Mutating a nanobody against a gamma-glutamylcyclotransferase family protein

The target, from unclassified Spirochaetota: MLLFVYGSLMKHAPNHYVIAQQAKFVAQGTIRAVLYDLGIGFPGAIEDKNAEGVYGEVYELPDSELEGLDQFEGCDPVDKANSLYYRKITEVTTFKKETLKAWVYFLVPSRLKTFTSEKITGGRWQ

The starting nanobody: QVQLVESGGGSVQAGGSLRLSCAASGSTSSIKRVGWFRQAPGKEREGVAALLTAYGITYYANSVKGRFTVSLDNAKNTVYLQMNSLKPEDTALYYCAASDNGYGLGIHEKVYSYWGQGTQVTVSA

Predicted starting complex, target first:
Amino acid sequence: MLLFVYGSLMKHAPNHYVIAQQAKFVAQGTIRAVLYDLGIGFPGAIEDKNAEGVYGEVYELPDSELEGLDQFEGCDPVDKANSLYYRKITEVTTFKKETLKAWVYFLVPSRLKTFTSEKITGGRWQ
Amino acid sequence: QVQLVESGGGSVQAGGSLRLSCAASGSTSSIKRVGWFRQAPGKEREGVAALLTAYGITYYANSVKGRFTVSLDNAKNTVYLQMNSLKPEDTALYYCAASDNGYGLGIHEKVYSYWGQGTQVTVSA
């Protein structure tokens, strides 16, 4: 499966080790979303097809890693009320202007008001 | 620099309830996330519940969702796990864990830095 990461799992980010042993880098690119700093050391992206985009990295991982990623992200795939993030297969536009389909962990929208959050202009975490 | 001490374990019949406590001491203001884990005999330790301390946001494993509730009392620096409708398969050594790392919410063991000694929960049929 393909995974798009835009926060703590990126190559030079603190939690990259969670995927590093199994991950194969595929591409850099963007998804249509708005990126927020959640004010506690990690970001959240809110889906928005009209947004300028969020920068990230696409990795290939075994399908068996998906359950462990859900546990890492605080994602219950059938219950958003038990979730910080939900996941969705999303179109990624690569820097070479190619289109890929990858899993993305988006912030559950109702969680945004829980945080003292700020929109990140430019859509890049770091 | 953070010490965690669990209490409230014990024996109970199936269908019963227990409340576990986890008292935190030391540099507790640095704690961003707390979690509960459990280990049954012969099994790997598994995540049960997590809580972001600043906002009270929670996450539960599917096996306990709807039965267990994690909560925080900031005045007492104490995390609770309320366990209702207990089943024999909930029998395990229960650990409290904490992290001063604010990167995400979840029950992935590797992101937790501080661990308690564990408290035994035994649920008889």

The site includes target residues P14 to V18, I40 to F42, Q71 to Y85, and T114 and F115. The nanobody meets it with CDR2, CDR3 and nearby framework residues. Numbering runs sequentially along each chain, not by an antibody scheme. All structures are computed, and each binding change reflects a model's assessment of the interface, not a measurement.

1. Problem: Binder Y59 in CDR2 lies against target G74, C75, D76 and N82 and hydrogen-bonds to the C75 backbone. Could Y59->N weaken the interaction? Solution: Yes, it likely weakens it greatly. No reliable pose emerges, suggesting that asparagine is too short to replace the ring and its hydroxyl.

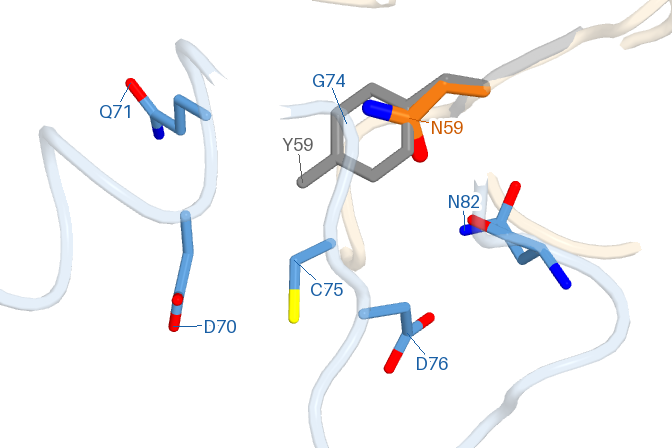
Y59->N laid onto the earlier pose near target C75, D76 and N82, with the old side chain gray, the new one orange and target residues blue. Here and below, any dashes link polar atoms that lie close in one sampled model; the text counts only contacts that most of the models share.

2. Problem: Binder H108 in CDR3 touches target F72. Which direction does binding move with H108->F? Solution: Upward, in the prediction. F108 reaches target V18 as well as F72, and this hydrophobic patch probably prefers the less polar ring. Although binder Y103 loses its backbone hydrogen bond to target N15, this mutant becomes the running best.

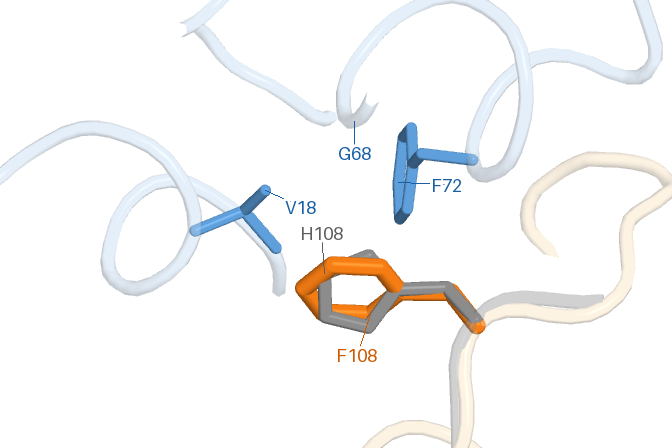
H108->F beside target V18 and F72.

3. Problem: Binder L105 in CDR3 contacts target L84 and shares a backbone hydrogen bond with G74. Does L105->K outperform the running best? Solution: No, it is predicted to underperform badly, with no dependable pose. The new charge may be poorly accommodated in this design.

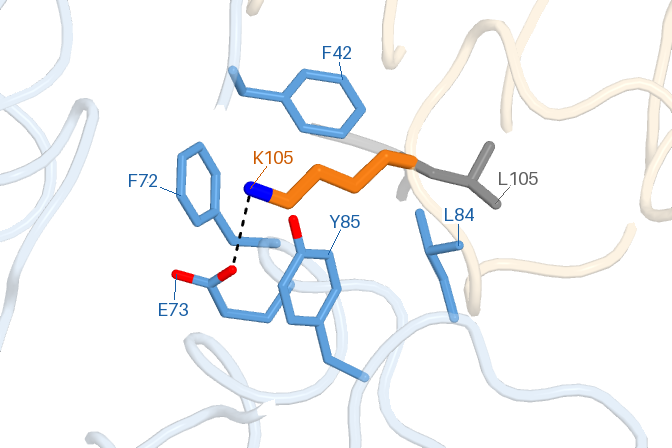
L105->K near target F42, E73 and L84.

4. Problem: Binder Y55 in CDR2 rests on target I40, T114 and F115 and hydrogen-bonds to the T116 backbone. What's Y55->E likely to do to binding? Solution: Likely enhance it greatly, and the mutation is kept. E55 retains I40 and F115 but not the hydrogen bond. Binder K110 gains target Y17, while binder I57 and Y103 lose target T114 and S8, respectively. These contacts do not explain the gain.

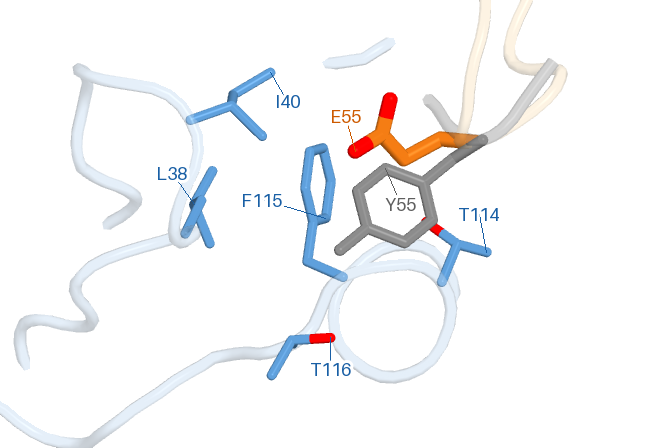
Y55->E near target I40, T114, F115 and T116.

5. Problem: Binder L105 meets target G74 and L84, binder I107 touches target Q71 and bonds to its backbone, and binder F108 covers target V18 and F72. Is L105->I + I107->F + F108->L predicted to bind more strongly? Solution: No, it appears to bind far more weakly and cannot be placed reliably. Reshaping three CDR3 side chains may spoil the fit, but none can be blamed alone.

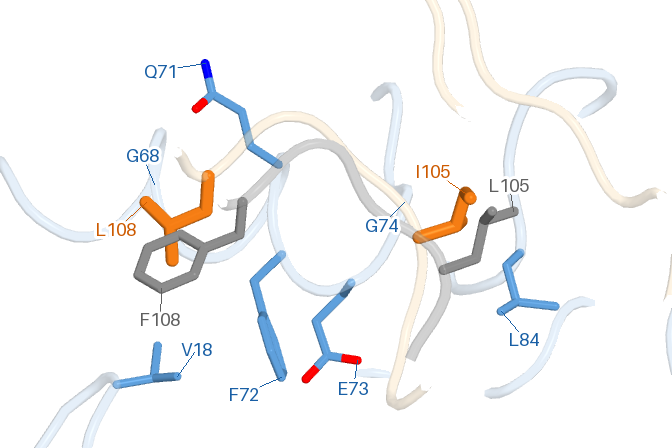
L105->I and F108->L near target V18, F72, G74 and L84.

6. Problem: Binder Y59 lies along the target's C75 loop, binder G104 grazes target F42, and binder I107 holds target Q71. Could Y59->G + G104->S + I107->L weaken the interaction? Solution: Yes, it likely weakens it severely, leaving no trustworthy pose. Losing the tyrosine is a plausible cause given mutant 1, though it is not isolated here.

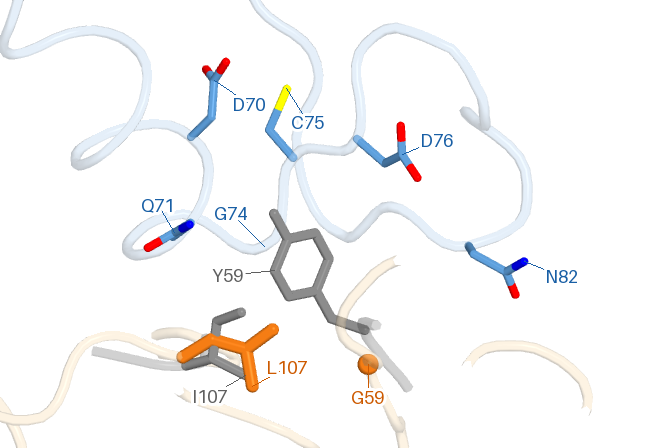
Y59->G and I107->L near target Q71, C75 and N82.

7. Problem: Binder L105 still contacts target G74 and L84, now with E55 in the nanobody. Which direction does binding move with L105->K? Solution: Sharply downward, as modelled, and again the pose is uncertain. E55 apparently does nothing to accommodate the lysine.

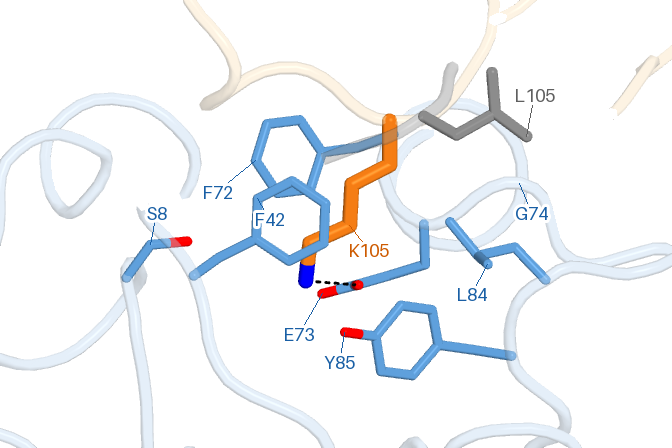
L105->K near target E73, G74, L84 and Y85.

8. Problem: Binder I107 leans on target Q71, and their backbones share a hydrogen bond. Does I107->V outperform the running best? Solution: No, it is expected to underperform. Valine keeps the bond but not the packing, and binder Y59 loses its hydrogen bond to target C75. That indirect loss may account for the decline.

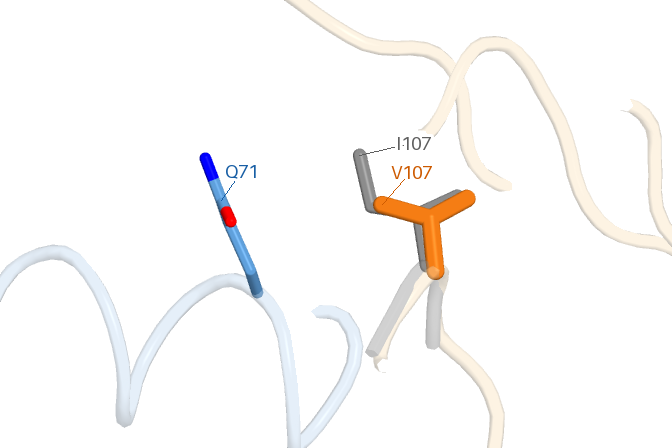
I107->V beside target Q71.

9. Problem: Binder L105 touches target L84 and pairs backbones with G74. What's L105->I likely to do to binding? Solution: Likely diminish it. Isoleucine touches both residues but loses the hydrogen bond, and binder L52 leaves target I40. Branching next to the backbone may distort the loop.

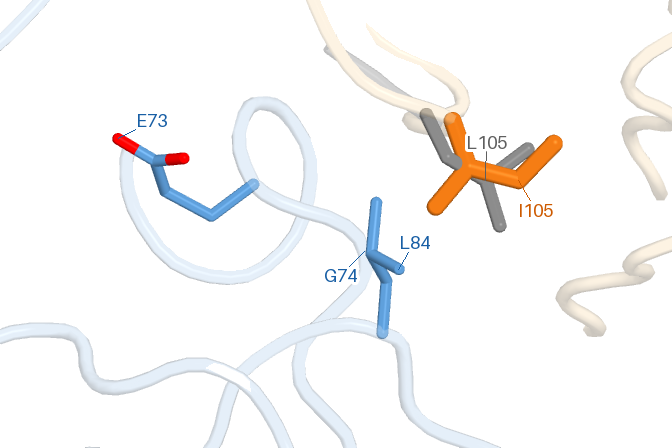
L105->I near target E73, G74 and L84.

10. Problem: Binder I107 sits against target Q71, bonded through the backbone. Is I107->G predicted to bind more strongly? Solution: No, it appears to bind much more weakly, without a settled pose. Glycine may leave the loop too flexible to hold that bond.

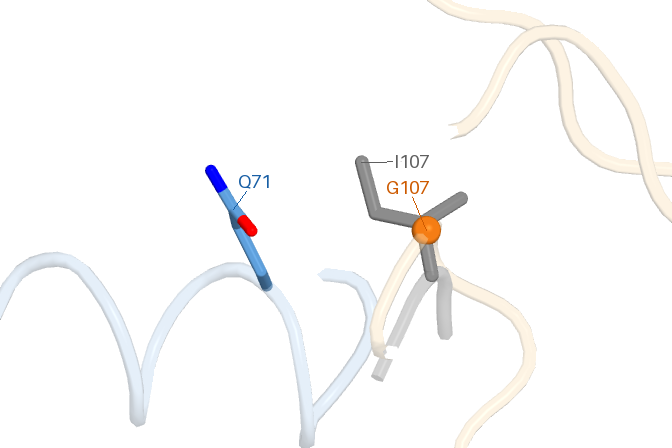
I107->G beside target Q71.

11. Problem: Binder E109 in CDR3 makes no lasting target contact. Could E109->P weaken the interaction? Solution: Unlikely; predicted binding stays similar, and the mutation is not kept. Proline also stays clear of the target, which probably explains the tolerance, though binder E55 loses target I40.

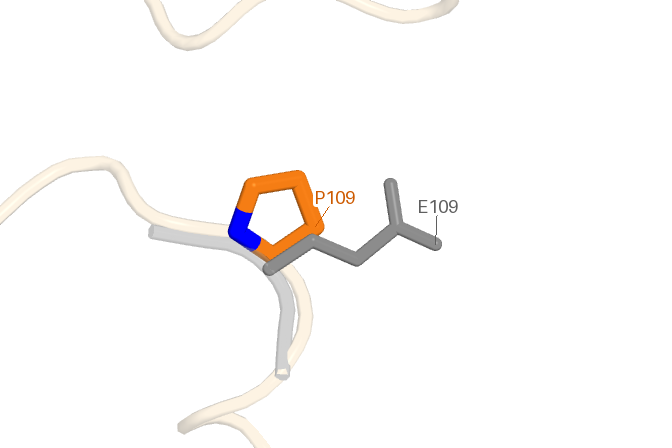
E109->P, with no target residue close enough to draw.

12. Problem: Binder R33 in CDR1 and E109 have no persistent target contacts, while L105 meets target G74 and L84. Which direction does binding move with R33->A + L105->K + E109->P? Solution: Upward, by prediction, and all three enter the running best. K105 gives up the G74 bond, forms a salt bridge with target E73 and lies against F42, L84 and Y85. Binder Y103 gains target F42 and a hydrogen bond to the G41 backbone, and binder K32 replaces L52 and E55 on target I40. A33 and P109 make no steady contact. Since lysine alone fares badly, one or both probably enable it, perhaps by removing arginine's bulk and like charge or by stiffening CDR3.

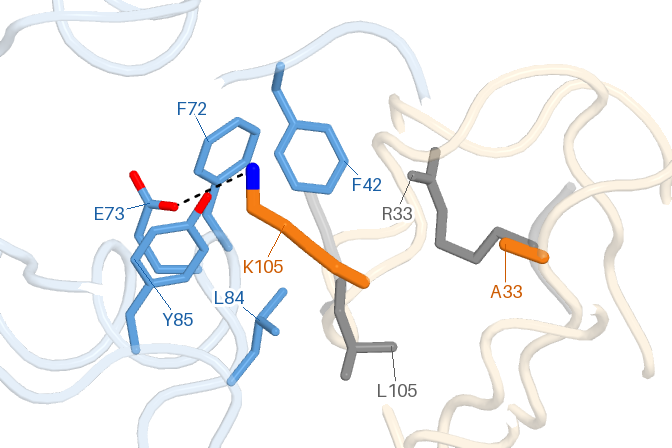
L105->K and R33->A, with target F42, E73, L84 and Y85.

13. Problem: Binder Y103 in CDR3 contacts target S8, P14, N15 and F42 and hydrogen-bonds to the G41 backbone. Does Y103->I outperform the running best? Solution: No, it is predicted to underperform. Isoleucine only brushes target I40 and F42, probably because it lacks the ring's reach and the hydroxyl.

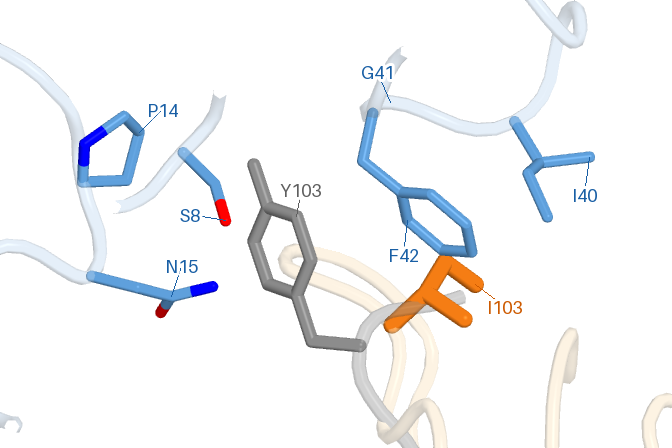
Y103->I near target P14, N15, G41 and F42.

14. Problem: Binder E55 now rests on target T114 and F115. What's E55->D likely to do to binding? Solution: Likely diminish it greatly. Aspartate keeps both contacts and adds a hydrogen bond to T114, while binder K32 loses target I40. The charge is unchanged, so length may matter, but the contacts hardly explain so large a drop.

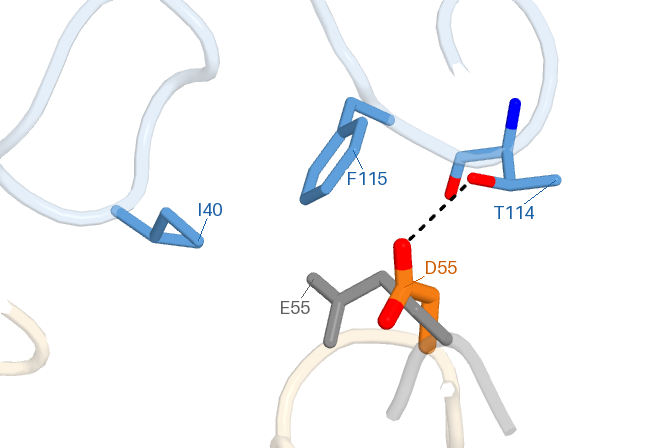
E55->D near target I40, T114 and F115.

15. Problem: Binder I107 retains its packing and backbone bond with target Q71. Is I107->N predicted to bind more strongly? Solution: No, it appears comparable, and isoleucine stays. Asparagine keeps only the bond, suggesting that backbone geometry matters more here than hydrophobic packing.

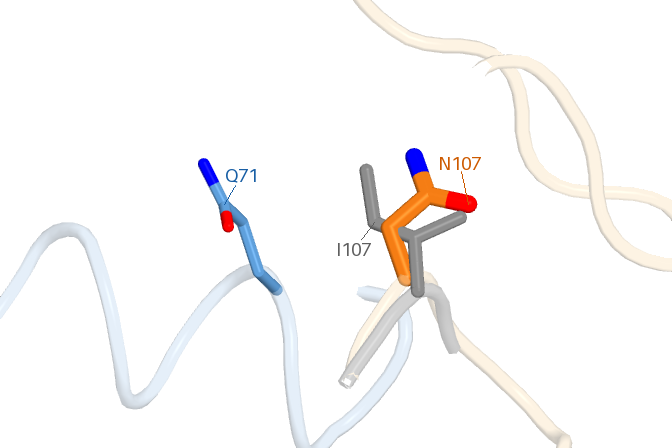
I107->N beside target Q71.

16. Problem: Binder K105 forms a salt bridge with target E73 amid F42, L84 and Y85. Could K105->V weaken the interaction? Solution: Yes, it likely weakens it drastically, and no credible pose remains. Short, uncharged valine cannot form the bridge, and its branching may also strain the loop.

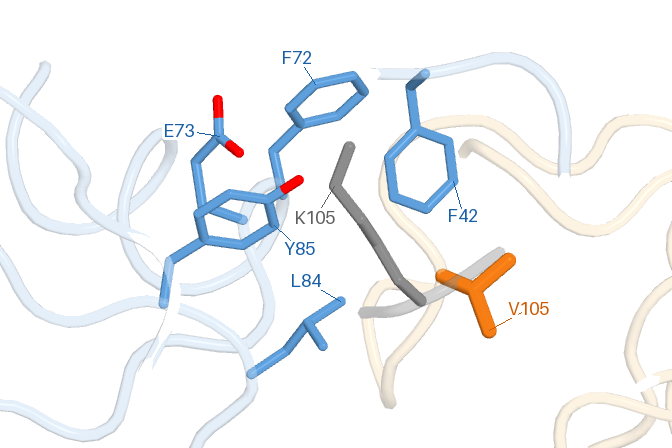
K105->V near target F42, E73, L84 and Y85.

The overall best is mutant 12, carrying R33->A + Y55->E + L105->K + H108->F + E109->P. Its interface is confidently modelled, and it is predicted to bind far better than the start.

Its sequence: QVQLVESGGGSVQAGGSLRLSCAASGSTSSIKAVGWFRQAPGKEREGVAALLTAEGITYYANSVKGRFTVSLDNAKNTVYLQMNSLKPEDTALYYCAASDNGYGKGIFPKVYSYWGQGTQVTVSA

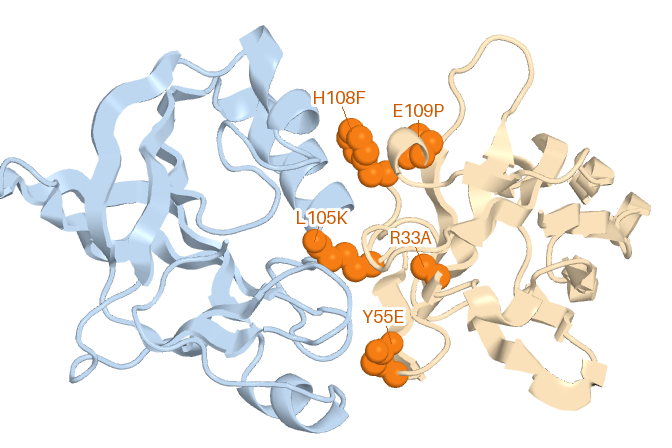
The final complex, with the target pale blue, the binder pale orange and the mutated side chains as orange spheres.

Against this target, the predictions favor three aromatic binder residues: Y59 along the target's C75 loop, Y103 by target G41 and F42, and F108 on target V18 and F72. They favor glutamate over tyrosine or aspartate at binder position 55. Lysine at 105, paired with target E73, is favored only in the design that also has A33 and P109. Binder position 107 accepts isoleucine or asparagine, both keeping the backbone bond to target Q71. Framework K65 forms salt bridges with target D76 and D79, though no mutant tests it. The predictions argue against shrinking either interface tyrosine, placing isoleucine or valine at 105, and placing valine or glycine at 107.